Q: What is the target, and where does the antibody sit?

A: It is an acyl carrier protein from Nocardiopsaceae. The site is a largely acidic surface of helices and loops.

Q: Here is the target: MSEAYDLLVDRLTNQLGLDRDEIGPDMTFEELRLDSFAMVELGLMLHEELGVFLFEEFDPQTTLAQAAERMSHTTNESAQEQQ

And the starting antibody Fv: VH: EVQLQQSGPELVKPGASVKMSCKASGYTFTAYNMHWVKQKPGQGLEWIGYINPYNGRTKYNEKFKGKATLTSDKSSSTAYMELSSLTSEDSAVYYCARDPKLQYWGQGTLVTVSA VL: DIVMTQSPATLSVTPGDRVSLSCRASQSVGLMVHWYRQKSHESPRLLIKYASFRASGIPSRFSGSGSGSDFTLSINSVEPEDVGVYYCQNHKKLPYTFGSGTKLEIK

Predicted complex (target, then binder):
């Protein structure tokens, strides 16, 4: 799994209190049973860390693996305005 | 730039099946669910379902279970929809659209079912 | 299934008019409503996401409001290019149903 996935799991467990043994990459946010407050709090933590607007990229049907890929892709696009 | 390029129009006989494609570019294909939407001529939009290209999970509108089958191919960044046991009620334009707020739509695939 | 009921079915207007399009959900969808416009022979285009936020590139004359079950799309000063069919969509619960649409016409 990616660095983005590891960061996401770290925040879910250490900041939002989820059990690491109950988290997997194919779980949706709906299946994690996070309420809307927790989702906003997660989005703010990730925005502060990555400098991107992620709250529009997560919905109840988004899996953790997809969220991690979006975090990685968005970061790369910001850095790459590039070329 | 995000682009969804759909396969060309299909003229098919009742009882047959058709498989159409939606090729994605400009973003990480597996990171987003792909939705499919039906529009009969002169009518509104009907949500068919989505596929998660990362793990292959699908969710269907109950109305389309047994009619539509959603698949994807990570290596070609292409989503597919197959419609089975075609009748004239299946004649429509079919769109693919990327979630979560369906900002990006394909150009549509026209399916015409004619005896 | 959540039924999204749009009214009016057709709205005939003069350029410059202020118009409001209604969308009502059969049960609460919170803010999980999106609005699309479809011009003749084109794919739908996202206008408003999450009830009130304009999508990228959408003119400021478009606005959305509402929460729960009752939603409104407003066009402050209608322009000829706004002709088309407007759809709301439930995005709270599967299936992600669309409304029946409001056709906007120029007199």
């Amino acid at each position: 799994m990616s660095e983005a996935y590891d960061l996401l799991v770290d925040r879910l467990t250490n900041q939002l209190g989820l059990d690491r043994d109950e988290i997997g990459p194919d779980m949706t946010f709906e299946e994690l049973r996070l309420d809307s407050f927790a989702m906003v709090e997660l989005g703010l933590m990730l925005h502060e860390e990555l400098g991107v607007f992620l709250f529009e990229e997560f919905d109840p049907q988004t899996t953790l693996a997809q969220a991690a890929e979006r975090m990685s892709h968005t970061t790369n696009e910001s850095a790459q305005e590039q070329q | 730039e995000v682009q969804l390029q759909q396969s060309g129009p299909e003229l098919v006989k009742p009882g047959a099946s058709v498989k159409m494609s939606c090729k994605a570019s400009g973003y990480t294909f597996t990171a987003y669910n792909m939705h499919w939407v039906k529009q009969k001529p002169g009518q509104g939009l009907e949500w068919i379902g989505y596929i998660n290209p990362y793990n292959g999970r699908t969710k269907y509108n109950e109305k389309f279970k047994g009619k539509a089958t959603l698949t994807s191919d990570k290596s070609s960044s292409t989503a597919y929809m197959e419609l089975s046991s075609l009748t004239s009620e299946d004649s429509a334009v079919y769109y693919c659209a990327r979630d979560p707020k369906l900002q990006y739509w394909g150009q549509g695939t026209l399916v015409t079912v004619s005896a | 299934d959540i039924v999204m009921t749009q009214s009016p079915a057709t709205l005939s207007v003069t350029p410059g008019d202020r118009v409001s399009l209604s969308c009502r959900a059969s049960q609460s969808v919170g803010l999980m409503v999106h609005w699309y416009r479809q011009k003749s022979h084109e794919s739908p285009r996202l206008l408003i996401k999450y009830a009130s936020f304009r999508a990228s590139g959408i003119p400021s004359r478009f606005s959305g409001s509402g929460s729960g079950s009752d939603f409104t799309l407003s066009i402050n000063s209608v322009e000829p290019e706004d002709v088309g069919v407007y759809y709301c969509q439930n995005h709270k619960k599967l299936p992600y149903t669309f409304g029946s649409g409001t056709k906007l016409e120029i007199k």

How should I read the results?

A: Structures and binding changes alike come from computational prediction, not measurement. H: and L: mark the antibody's heavy and light chains, each numbered sequentially; target residues have no prefix. Each design is compared with the parent sequence, the best so far, and only improvements carry forward.

Q: H:Y50 and H:N52 hydrogen-bond to Q61 and Q66 respectively, while H:D99 pairs with R70 near D59. Should H:Y50L, H:N52K and H:D99E together be avoided?

A: Yes, predicted binding drops. No reliable pose emerges, so disruption of those polar contacts is only a plausible cause.

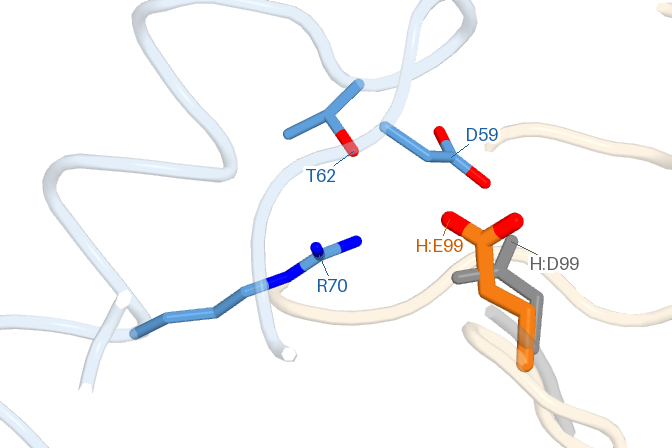
H:D99E overlaid on the parent's pose near D59, T62 and R70, with the old side chain gray, the new orange and target residues blue. In every panel, a dashed line is a polar contact in that particular model; the text counts only contacts that most of the models share.

Q: H:P100 rests against D59. Does H:P100Y make the antibody less effective at binding?

A: Yes, it is predicted to be less effective. The pose is uncertain; tyrosine may be too bulky, or the loop may need proline's rigidity.

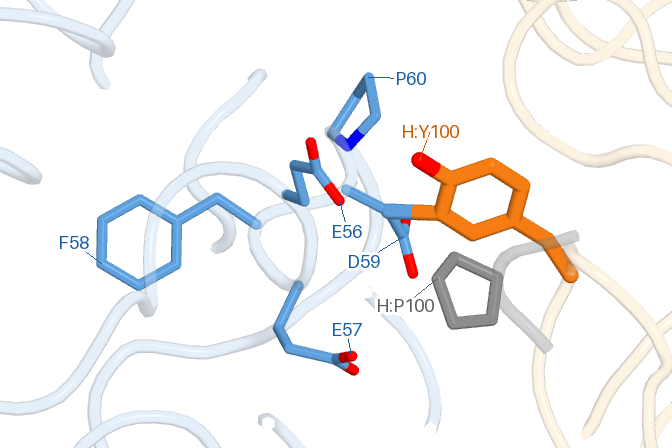
H:P100Y beside target residues E56 through P60.

Q: H:K101 forms a salt bridge with E56. Tell me whether H:K101Q affects binding.

A: It seems to: predicted binding improves greatly, and the edit is kept. Glutamine hydrogen-bonds to E56's backbone, L:Y50 gains a bond to F58's backbone, and H:T28 settles against H73. A neutral amide apparently suits this backbone edge better than a positive charge.

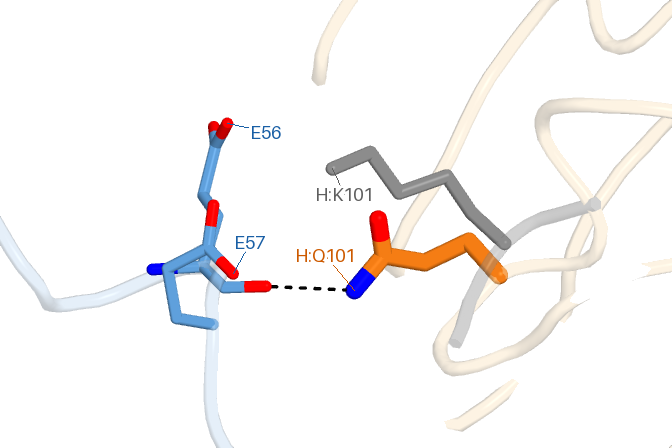
H:K101Q beside E56 and E57.

Q: H:Y32 bonds to E57 and lies against R70, L:K49 pairs with E56, and L:F53 has no stable contact. Should I avoid combining H:Y32T, L:K49Y and L:F53Y?

A: Yes, computed binding drops sharply. The antibody cannot be placed reliably; losing both an aromatic contact and a salt bridge may be why.

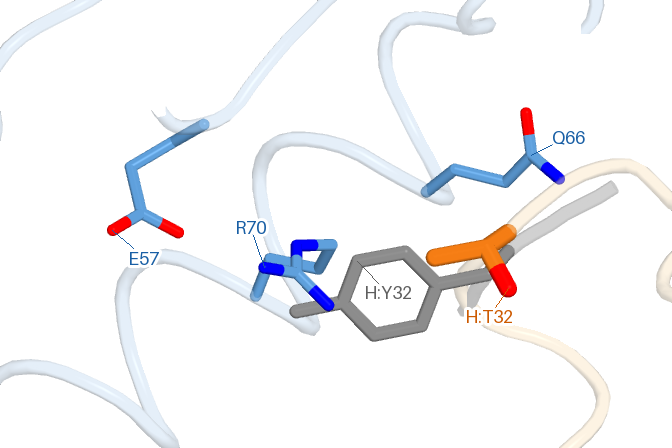
H:Y32T near E57, Q66 and R70.

Q: Take H:Y32F, H:Y50F and L:F53L. The tyrosines bond to E57 and Q61, while L:F53 is unengaged. Do these edits render the antibody less effective?

A: Yes, modelled binding weakens. The rings still meet R70 and Q61, but their hydrogen bonds vanish. L:L53 grazes E56 and L:H91 gains a bond to D59, while H:R57 loses its bond to D26 and some packing elsewhere goes. The hydroxyls may matter, though neither is tested alone.

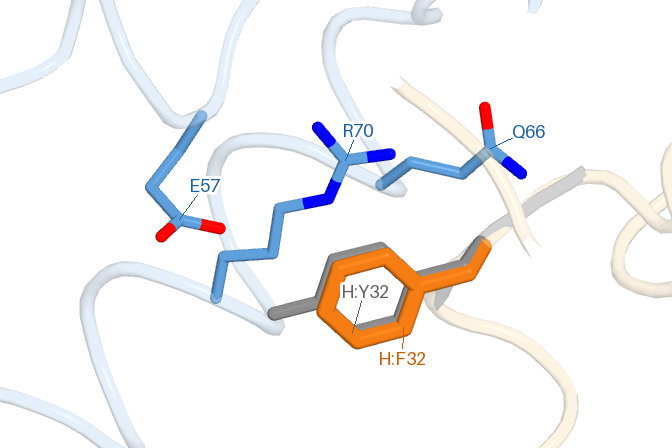
H:Y32F near E57, Q66 and R70.

Q: H:P100 now touches E57 and D59, H:Q101 holds E56's backbone, and L:F53 remains free. Tell me whether H:P100H, H:Q101K and L:F53N affect binding.

A: They seem to: predicted binding weakens greatly, with no dependable pose. Undoing the helpful glutamine probably contributes, and replacing proline may too.

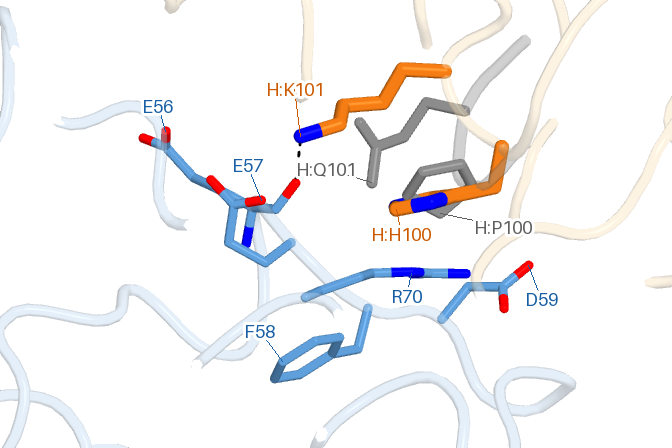
H:P100H and H:Q101K near E56 through D59 and R70.

Q: H:T28 bonds to and lies against H73, L:M32 rests on P60, and L:H91 grazes D59. Should H:T28S, L:M32N and L:H91D be avoided?

A: No, together they boost predicted binding and join the parent sequence. H:S28 bonds to E69 instead, L:N32 only brushes P60, and L:D91 puts a negative charge near D59. The new bond may help, but the other changes look unfavorable, so the contacts don't fully explain the gain.

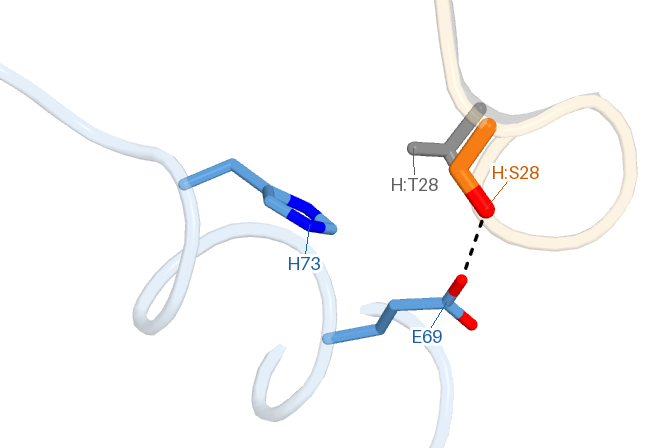
H:T28S near E69 and H73.

Q: In this parent sequence, H:Y32 just leans on R70. Does H:Y32W make binding less effective?

A: Yes, far less, by prediction. Tryptophan still lies against R70, so the contacts offer no explanation; perhaps the larger ring fits poorly.

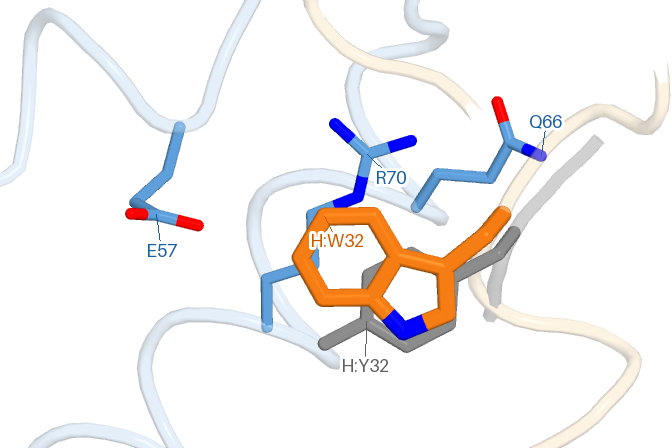
H:Y32W near E57, Q66 and R70.

Q: H:A31 touches E69 and bonds through its backbone to R70, H:Y54 covers A65, and H:Q103 has no lasting contact. Tell me whether H:A31Y, H:Y54N and H:Q103H change binding.

A: Apparently so: computed binding weakens. H:Y31 adds a bond to E69, but H:N54 hardly reaches A65 and H:H103 stays unengaged. The bonds from H:S28 to E69 and H:Q101 to E56 also disappear, and these losses probably outweigh the addition.

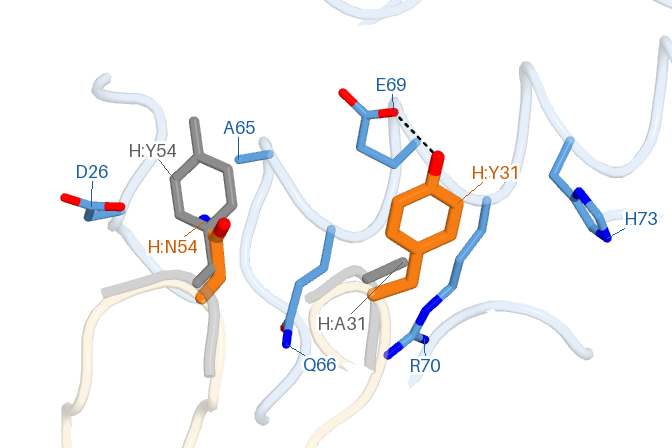
H:A31Y and H:Y54N with target residues including A65, E69 and R70.

Q: H:G56 makes no consistent contact. Should H:G56D be avoided?

A: Not necessarily; it is predicted to be about neutral, so the parent sequence stands. Aspartate also stays clear of the target, which may be why its charge is tolerated.

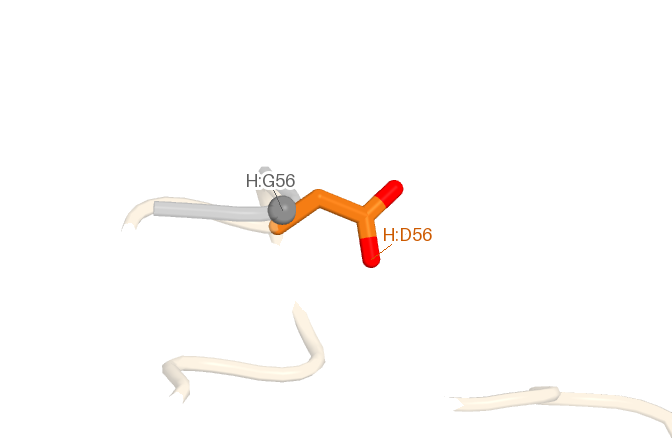
H:G56D, with no target residue close enough to show.

Q: H:A31 meets E69 and R70, and L:N32 brushes P60. Do H:A31G and L:N32S render the antibody less effective?

A: Yes, modelled binding is much weaker. Glycine keeps the backbone bond to R70 but loses the E69 packing. L:S32 grazes S36 and L:L31 gains contacts with S36 and F37, while H:N52, H:Y54 and H:N55 lose theirs with Q66, A65 and D26. This suggests a tilt away from the second heavy-chain loop.

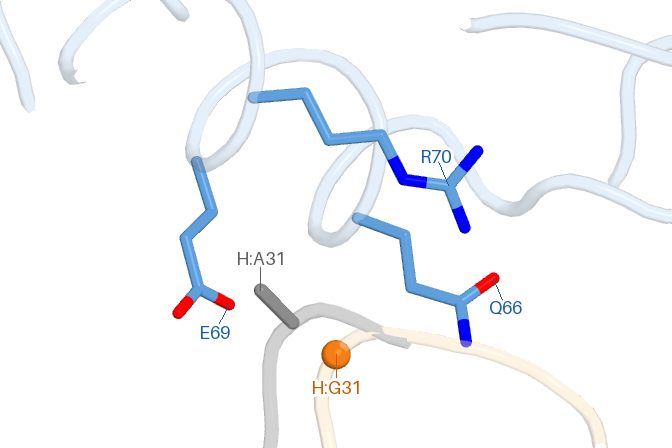
H:A31G near Q66, E69 and R70.

Q: Neither L:L31 nor L:K93 steadily touches the target in the parent sequence. Tell me whether L:L31I and L:K93G affect binding.

A: They seem to: predicted binding improves, and both carry forward. L:I31 lightly touches S36 and F55, and L:G93 just reaches E30. Such faint contacts explain little; the loops may simply fit better.

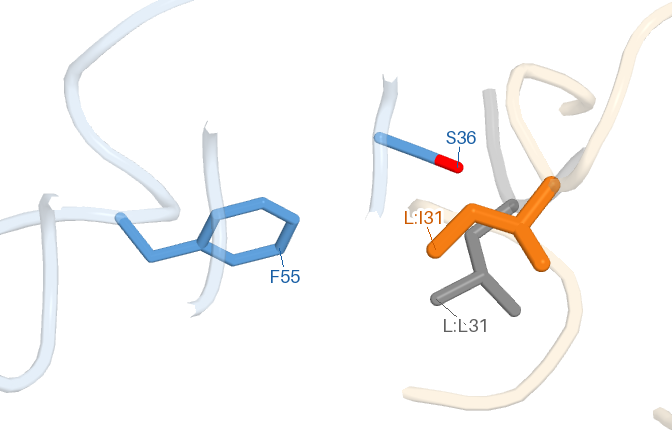
L:L31I near S36 and F55.

Q: H:R57 bonds to D26's backbone and forms a salt bridge with E31. Should H:R57Y be avoided?

A: Yes, predicted binding falls steeply. Tyrosine finds no stable contact, probably because this acidic patch calls for arginine's reach and positive charge.

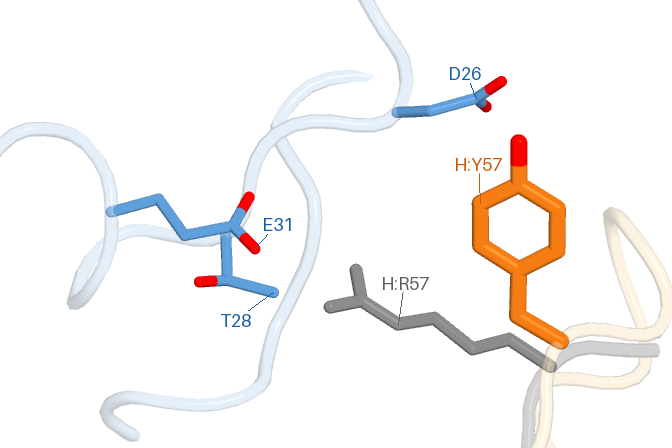
H:R57Y near D26, T28 and E31.

Q: H:S28 bonds to E69, and H:Y50 both bonds to and rests against Q61. Do H:S28F and H:Y50R make the design less effective?

A: Yes, it is expected to bind far less well. H:F28 trades the E69 bond for packing against H73, H:R50 bonds to Q61 without the ring's packing, and H:R57 loses its salt bridge. Either edit could be responsible.

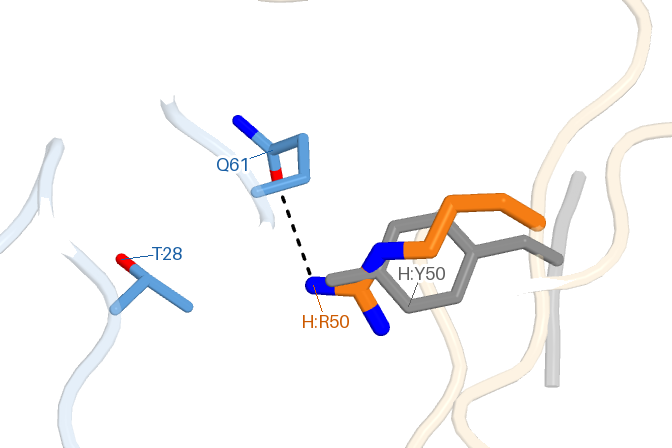
H:Y50R near target residues T28 and Q61.

Q: H:S28 holds E69, and H:Q101 now bonds to the backbones of E56 and F58. Tell me whether H:S28T with H:Q101P affects binding.

A: It seems to: computed binding weakens greatly. H:T28 returns to H73, H:P101 makes no stable contact, and L:Y50 loses its bond to F58, though L:Y96 gains one to D59. Proline cannot donate hydrogen bonds, making it the likelier cause, but the edits aren't separated.

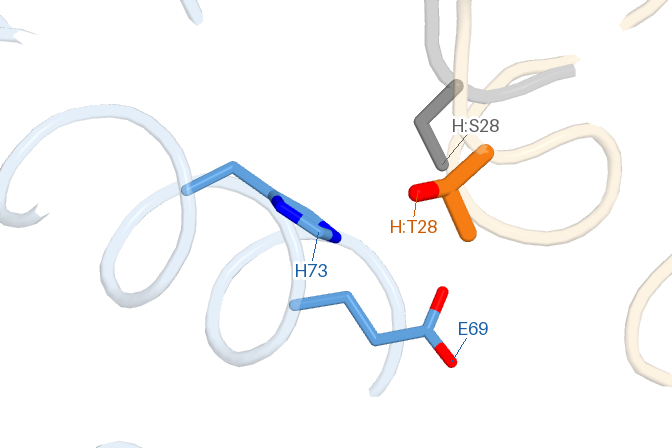
H:S28T near E69 and H73.

Q: Which design comes out best overall?

A: The one carrying H:T28S, H:K101Q, L:L31I, L:M32N, L:H91D and L:K93G. Its interface is confidently modelled, and it is predicted to bind far better than the start.

Its sequence is: VH: EVQLQQSGPELVKPGASVKMSCKASGYSFTAYNMHWVKQKPGQGLEWIGYINPYNGRTKYNEKFKGKATLTSDKSSSTAYMELSSLTSEDSAVYYCARDPQLQYWGQGTLVTVSA VL: DIVMTQSPATLSVTPGDRVSLSCRASQSVGINVHWYRQKSHESPRLLIKYASFRASGIPSRFSGSGSGSDFTLSINSVEPEDVGVYYCQNDKGLPYTFGSGTKLEIK

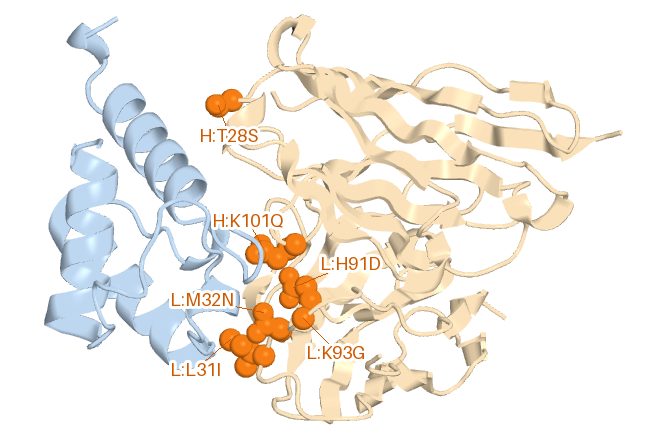
The final complex, with the target pale blue, the antibody pale orange and changed side chains as orange spheres.

Q: What does this target want from a binder?

A: The predictions favor well-placed hydrogen bonds over simply matching an acidic surface with positive charge. Single edits give the clearest support: a neutral amide at H:101 for the E56 and F58 backbones, arginine at H:57 for D26 and E31, compact proline at H:100, and tyrosine rather than tryptophan at H:32 against R70.

Combined edits more tentatively favor tyrosines at H:50 and H:54 for Q61 and A65, serine at H:28 and alanine at H:31 for E69, asparagine at H:52 for Q66, and lysine at L:49 for E56. The predictions argue against rings larger than proline's at H:100, stripping the interface tyrosines of their hydroxyls, and gaining peripheral contacts at the expense of the heavy chain's hydrogen-bond network.